Scientist: A proline in a loop marks this site on the target, a bacterial ABM domain-containing protein, and a 69-residue minibinder lays two helices against it.

The target sequence is MTSALIARYHVVPGNAARVEDALRAMAERVKADEPACLIYNANVDPDNENLYCLYEVYTDEDAVAAHRETPHFKEFIESIIVPVLEKRERELYRQVIG

The starting binder is SRLESLKAQAEGKKREIVMYLAQLDAAKGDKKKSAEIQAKHDKVVAQYMVLFEQFKAEAKKLGVFSDGQ

Structure prediction before any mutation:
């Protein structure tokens, strides 16, 4: 079943540019190496420069799990972004209309 | 508990990482100082990642969902 994932990254002030650079590199790797990721969009809150929102769509929940095990997820998300987050929120949905 | 201890240690490393990144920003333009700080930062990131992986493994063993926080 097609899965939609929303993630919110609350960035420690002063680190937004660093996070966005890592997300750009991440998005390039996702598009190149994860054909089961159908959409990978990184967005910033227009009223909060330190709040990023990831909108992601995968072919199924197995693809979501595989995404978290990729070398680029570990390199960019876990080693660069997560250490400079105050908070990270994740919500997973089953896509029913797409 | 081991889970709480790993979380506390990882949070300590996150604070060090944030500190070194601020030092890198302040040292912009000083090539030698930036290289020195970068090396310290990279070492702490490596230490953080070991703790982070241990935390994830422990949380999984205990049946607790982990968001990497």
């Amino acid at each position: 079943m097609t899965s939609a994932l929303i993630a919110r990254y609350h960035v420690v002030p002063g680190n937004a540019a660093r996070v966005e650079d890592a997300l750009r590199a991440m998005a390039e790797r996702v598009k190149a190496d994860e054909p089961a990721c159908l959409i990978y969009n990184a967005n910033v809150d227009p009223d909060n420069e330190n709040l990023y929102c990831l909108y992601e769509v995968y072919t199924d929940e197995d693809a979501v799990a595989a995404h978290r095990e990729t070398p680029h997820f570990k390199e960019f998300i876990e080693s660069i972004i997560v250490p400079v987050l105050e908070k990270r929120e994740r919500e997973l949905y089953r896509q029913v209309i797409g | 508990s081991r889970l709480e201890s790993l979380k506390a240690q990882a949070e300590g490393k996150k604070r060090e990482i944030v500190m070194y990144l601020a030092q890198l920003d302040a040292a912009k333009g000083d090539k030698k100082k930036s290289a020195e700080i970068q090396a310290k930062h990279d070492k702490v990131v490596a230490q953080y990642m070991v703790l982070f992986e241990q935390f994830k493994a422990e949380a999984k063993k205990l049946g607790v969902f982990s968001d990497g926080q």

What kind of evidence do we have?

Colleague: Every structure and every verdict on binding here is computed, and none is measured. Each variant is compared with the template, meaning the best design so far.

Scientist: The binder's Q69, at the tip of its tail, grazes the target's R88. What does Q69N do?

Colleague: Predicted affinity holds about steady, and the template keeps glutamine. N69 hydrogen-bonds to the target's R88 through its own backbone, a contact that probably depends little on the side chain.

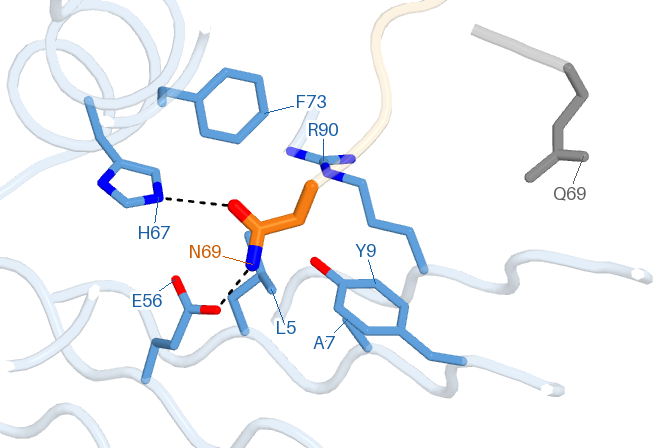
Q69N, with the old side chain gray, the new one orange, and target residues including Y9, E56 and R90 blue. Here and below, any dashes link polar atoms that lie close in one sampled model; the text counts only contacts that most of the models share.

Scientist: In the binder's first helix, I17 rests on that proline, the target's P83. How does I17L fare?

Colleague: Predicted affinity falls sharply, and no reliable bound arrangement emerges. Leucine is just as large and similarly hydrophobic, so the fit against the proline ring may depend on where the side chain branches.

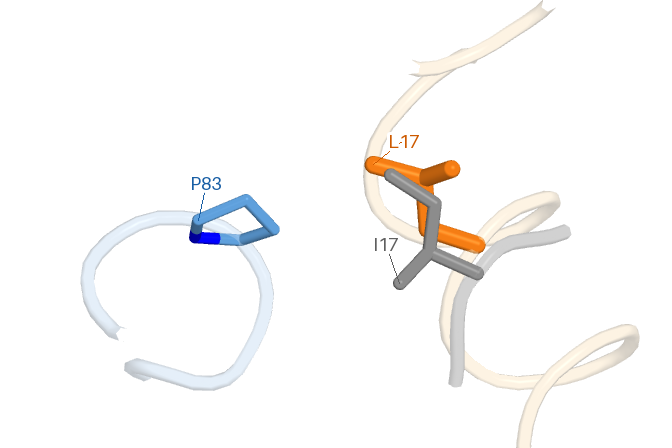
I17L beside the target's P83.

Scientist: A turn along, the binder's L21 lies against R18 in a target helix. What about L21W?

Colleague: That swap is predicted to be very harmful, leaving the binder's placement uncertain. The broad indole ring may be too bulky for the space beside the arginine.

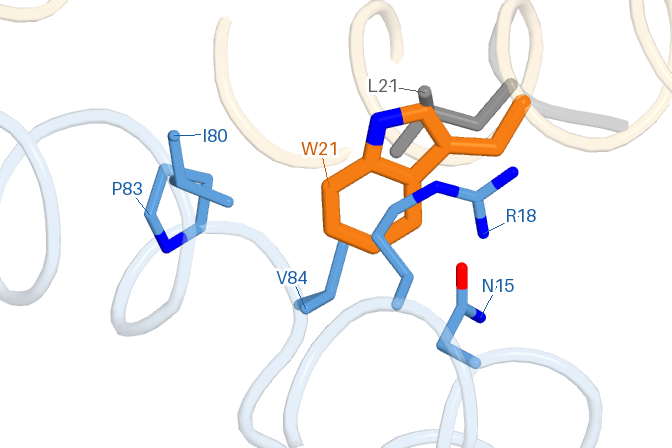
L21W with the target's N15, R18, I80, P83 and V84.

Scientist: And L21Q, for the same leucine on the target's R18?

Colleague: Predicted affinity decreases greatly. Q21 still lies against the arginine and even hydrogen-bonds to it, but that bond apparently cannot replace leucine's nonpolar fit.

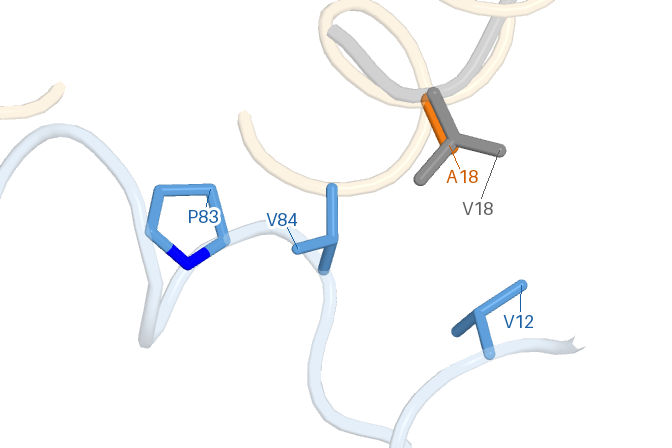
L21Q near the target's N15, R18 and V84.

Scientist: The binder's D25, also in the first helix, forms a salt bridge with the target's R18. What happens with D25E?

Colleague: It is predicted to impair binding. E25 finds no lasting partner, although the binder's V18 gains contact with the target's V12. The charge is unchanged, so the extra methylene probably carries the carboxylate out of position.

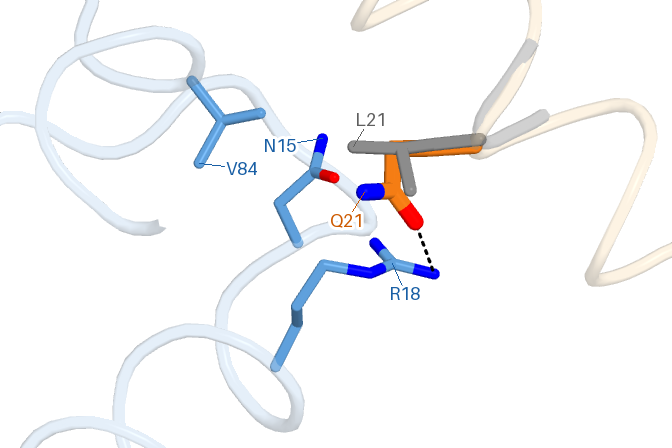
D25E with the target's G14 and R18.

Scientist: Back at the binder's L21, against the target's R18, how does L21M do?

Colleague: Predicted affinity falls steeply, with no trustworthy picture of the complex. Methionine is hydrophobic but unbranched and flexible. Together with tryptophan and glutamine, it suggests that this spot needs leucine's particular shape.

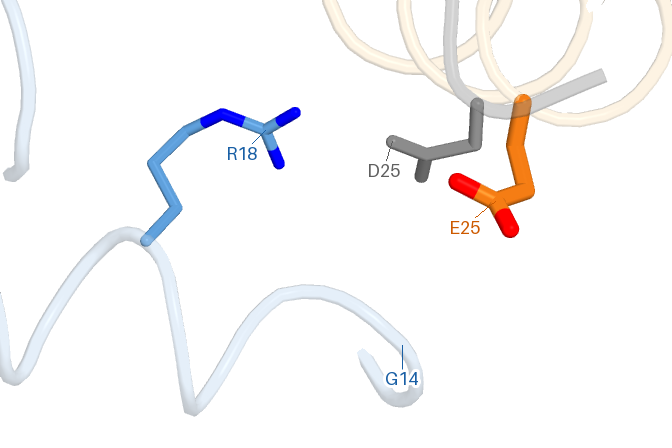
L21M alongside the target's N15, R18 and V84.

Scientist: From the binder's second helix, Y48 presses on the target's P83. What does Y48I give?

Colleague: A large decrease in predicted affinity, and the binder cannot be placed with confidence. Aromatic rings stack well on proline, and isoleucine probably lacks the reach and flat face to substitute.

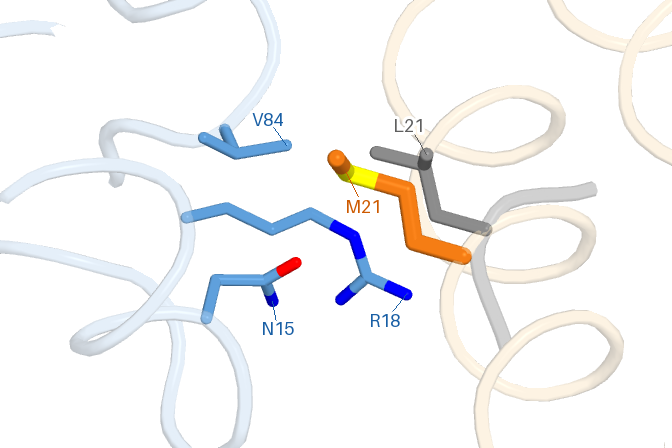
Y48I with the target's E78, V82 and P83.

Scientist: Suppose the binder's I17, on the target's P83, takes the swap I17F.

Colleague: That is predicted to impair binding severely. The modelled complex is too uncertain to read contacts from, but a phenyl ring may crowd a space that suits isoleucine.

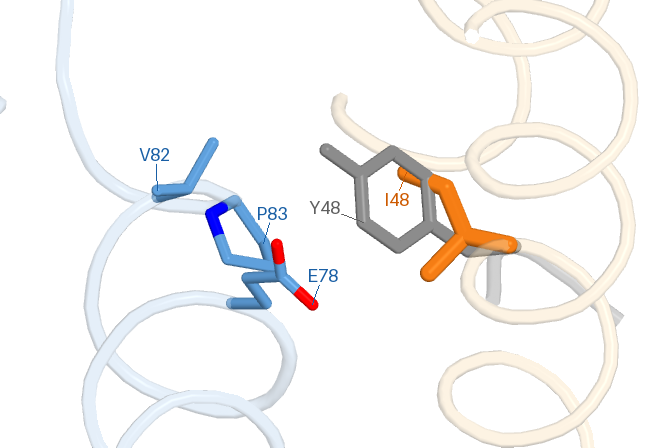
I17F next to the target's P83 and V84.

Scientist: K14, in the binder's first helix, leans on the target's P83 and hydrogen-bonds to the backbone of its L85. What about K14L?

Colleague: Predicted affinity falls a long way, and no dependable binding mode appears. Leucine's side chain cannot donate a hydrogen bond, so the swap likely removes an anchor to the target loop.

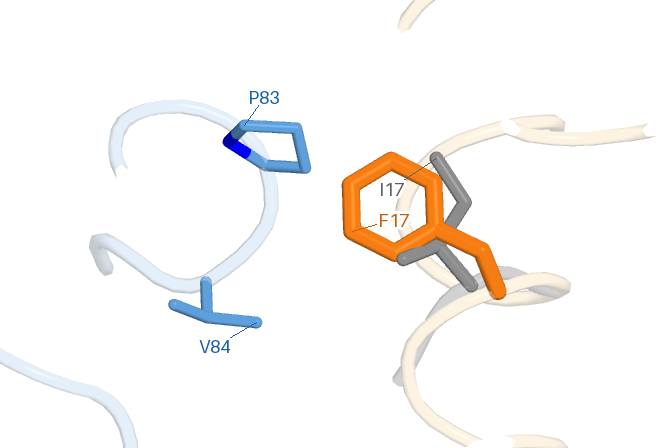
K14L with the target's V82, P83, V84 and L85.

Scientist: In the binder's tail, D67 uses its backbone to hydrogen-bond to the target's R88. How does D67E compare?

Colleague: It is predicted to be harmless but no advance, so the starting design remains the template. E67 only brushes the target's R90, while the binder's V18 picks up the target's V12. The tail may be flexible enough to accept either acid.

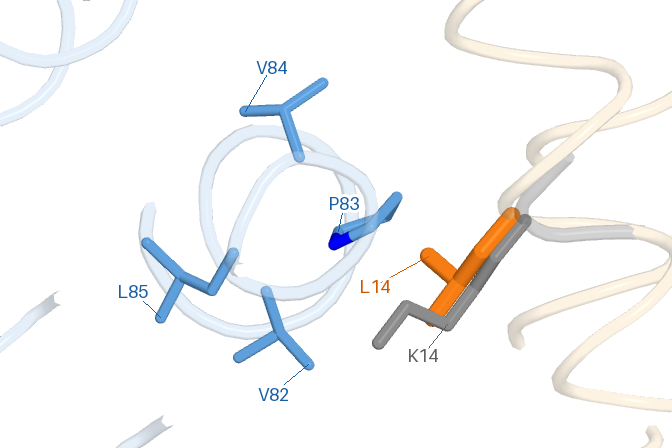
D67E near the target's R68, E69 and R90.

Scientist: V45, in the binder's second helix, hardly reaches S79 in a target helix. What does V45H do?

Colleague: Predicted affinity rises, and this variant becomes the template. H45 settles against the target's S79 and hydrogen-bonds to both its side chain and its backbone. Elsewhere, the binder's V18 gains the target's V12, and the binder's M49 loses the target's E78. A longer, polar side chain seems to engage groups that valine leaves unused.

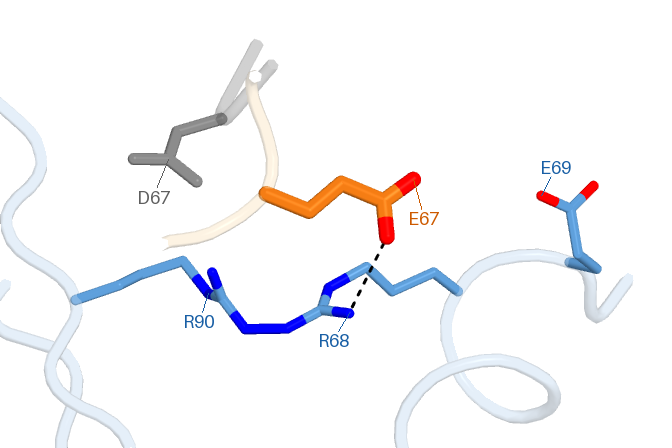
V45H beside the target's S79.

Scientist: The backbone of G68, in the binder's tail, hydrogen-bonds to the target's R68. And G68W?

Colleague: Predicted affinity is essentially unchanged, so glycine stays. W68 merely skims the target's V82, and presumably buries too little of its ring to matter.

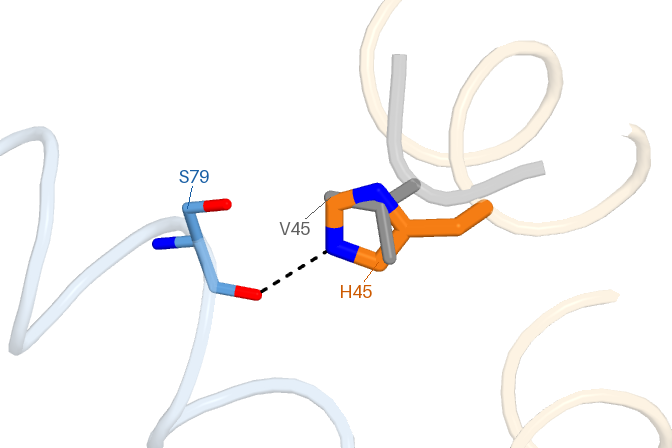
G68W, with no target residue close enough to be drawn.

Scientist: In this template, the binder's V18 touches the target's V12 and V84. What comes of V18M?

Colleague: A steep fall in predicted affinity. M18 touches the same valines, and the binder's Q69 loses a backbone hydrogen bond to the target's R88. Those contacts hardly explain so large a loss, though the longer chain may fit awkwardly.

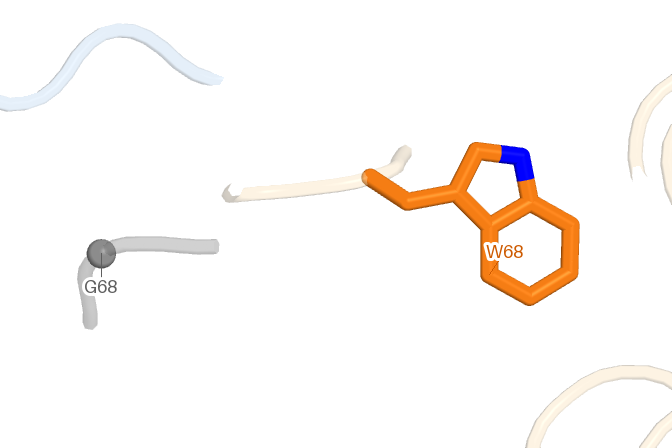
V18M with the target's V12, P83 and V84.

Scientist: The template's Q69 has that backbone bond to the target's R88. What about Q69I?

Colleague: The swap is predicted to be helpful, and it joins H45 in the template. I69 makes only glancing contact with the target's V82, while the binder's K14 gains a hydrogen bond to that valine's backbone. The benefit may be indirect, since the isoleucine's own contact does not account for it.

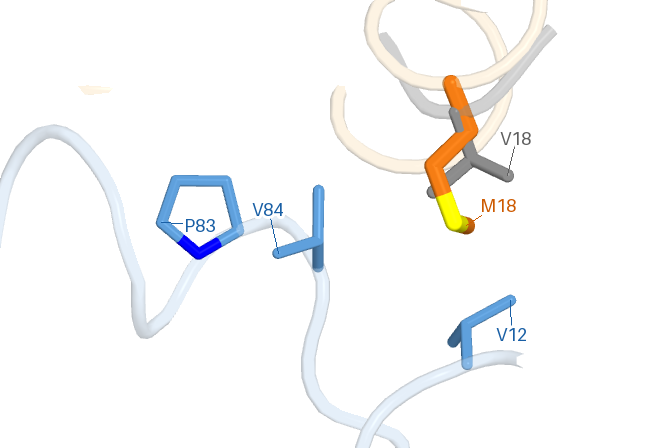
Q69I, with no target residue near enough to show.

Scientist: The binder's Y48 sits on the target's P83. How does Y48F turn out?

Colleague: Predicted affinity increases, so F48 is carried forward. The ring stays on the proline, although the binder's K14 gives up its bond to the backbone of the target's V82. Tyrosine's hydroxyl may be an unneeded polar group on a largely nonpolar patch.

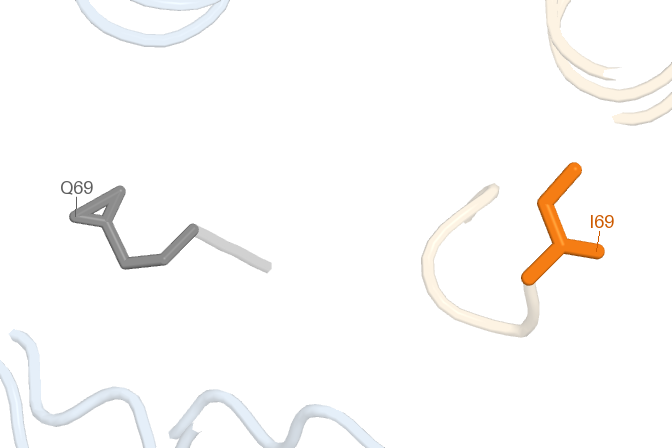
Y48F alongside the target's E78, V82 and P83.

Scientist: With the binder's F48 now on the target's P83, what does F48N do?

Colleague: It is predicted to be very harmful. N48 scarcely meets the proline, the binder shifts position, and its V18 loses the target's V84. As with isoleucine here, the likely cause is the missing aromatic face.

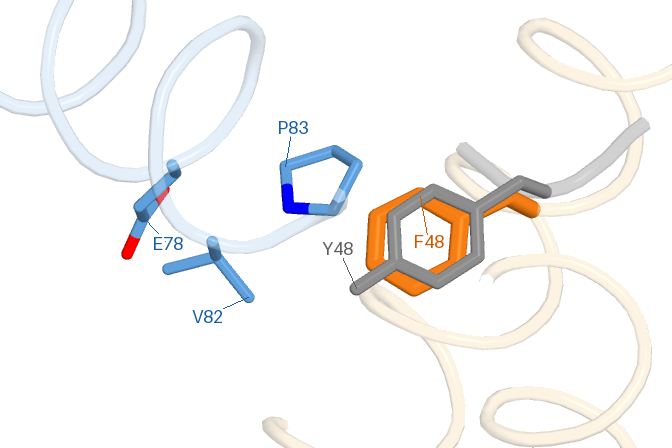
F48N near the target's P83.

Scientist: A turn further along the second helix, the binder's F52 lies against the target's E78. And F52L?

Colleague: Predicted affinity stays level, and the template keeps phenylalanine. L52 holds the same contact, and the binder's M49 regains the target's E78. Covering the glutamate's carbon chain apparently needs no ring.

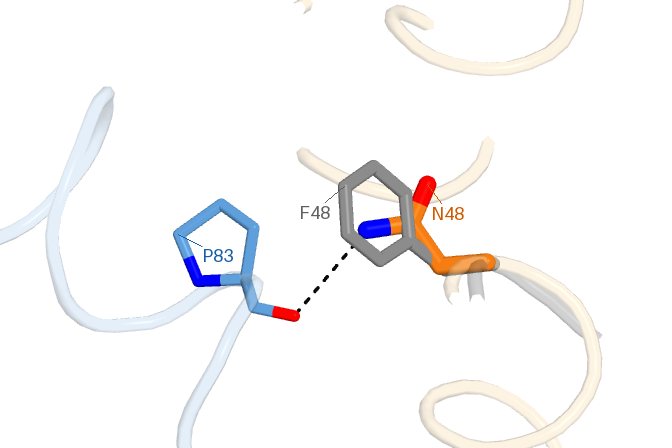
F52L with the target's E78, V82 and R88.

Scientist: The binder's I17 still rests on the target's P83. What does I17F do in the current template?

Colleague: Predicted affinity again decreases sharply. F17 reaches the target's P83 and V84. The binder's K14 bonds to the backbone of the target's V82, the binder's F48 touches that valine too, and its M49 meets the target's E78. These added contacts do not explain the loss, though the ring may strain the fit.

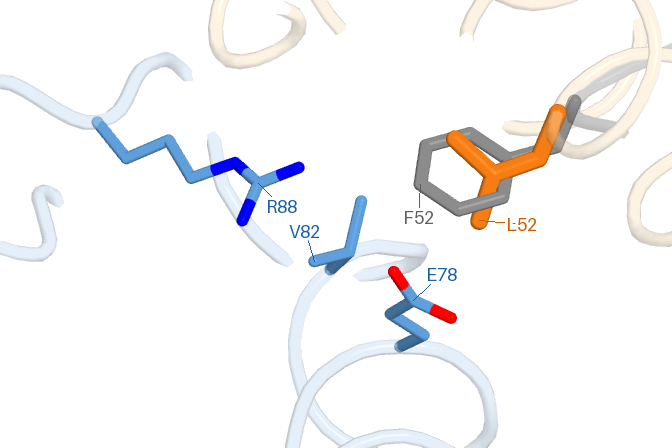
I17F beside the target's P83 and V84.

Scientist: Which design comes out best overall?

Colleague: The one carrying V45H, Q69I and Y48F. Its predicted affinity is far above the starting design's, and its interface is modelled with confidence.

Its sequence is SRLESLKAQAEGKKREIVMYLAQLDAAKGDKKKSAEIQAKHDKVHAQFMVLFEQFKAEAKKLGVFSDGI

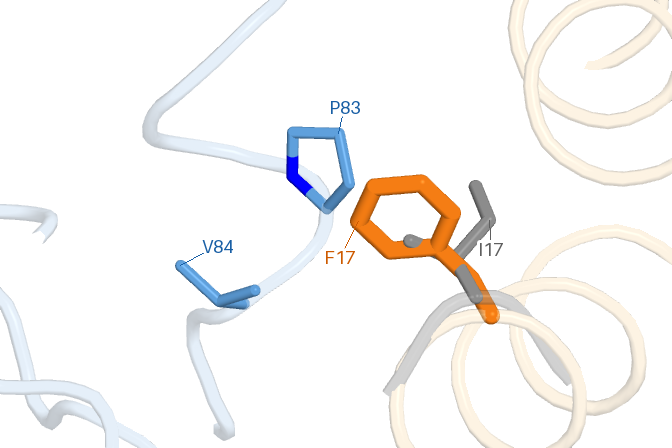
The whole final complex, with the target pale blue, the binder pale orange and the changed side chains as orange spheres.

Scientist: So what does this target want from a binder?

Colleague: The predictions favor a close nonpolar fit around the target's P83, V84 and V12, supplied by the binder's branched I17 and V18 and aromatic F48, with its K14 bonding to the backbone of the target's L85. At the target's R18, they favor leucine at binder position 21 and a short acid at 25. The target's S79 suits a hydrogen-bonding histidine at binder position 45, and its E78 accepts phenylalanine or leucine at binder position 52. The binder's tail is more forgiving, with isoleucine favored at 69. The changes to avoid in the binder are reshaping 17, 18 or 21, lengthening the acid at 25, and removing the amine at 14 or the ring at 48.

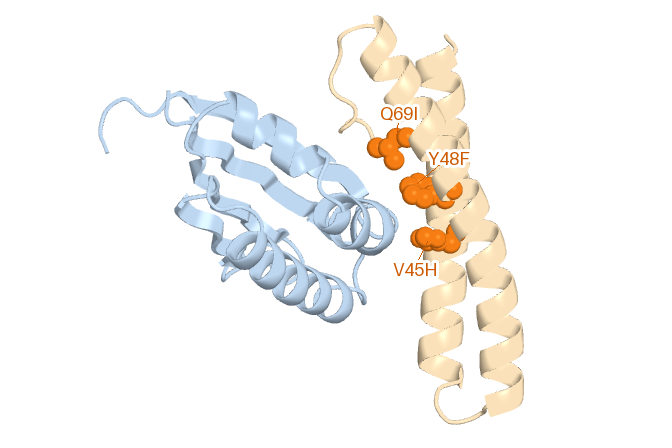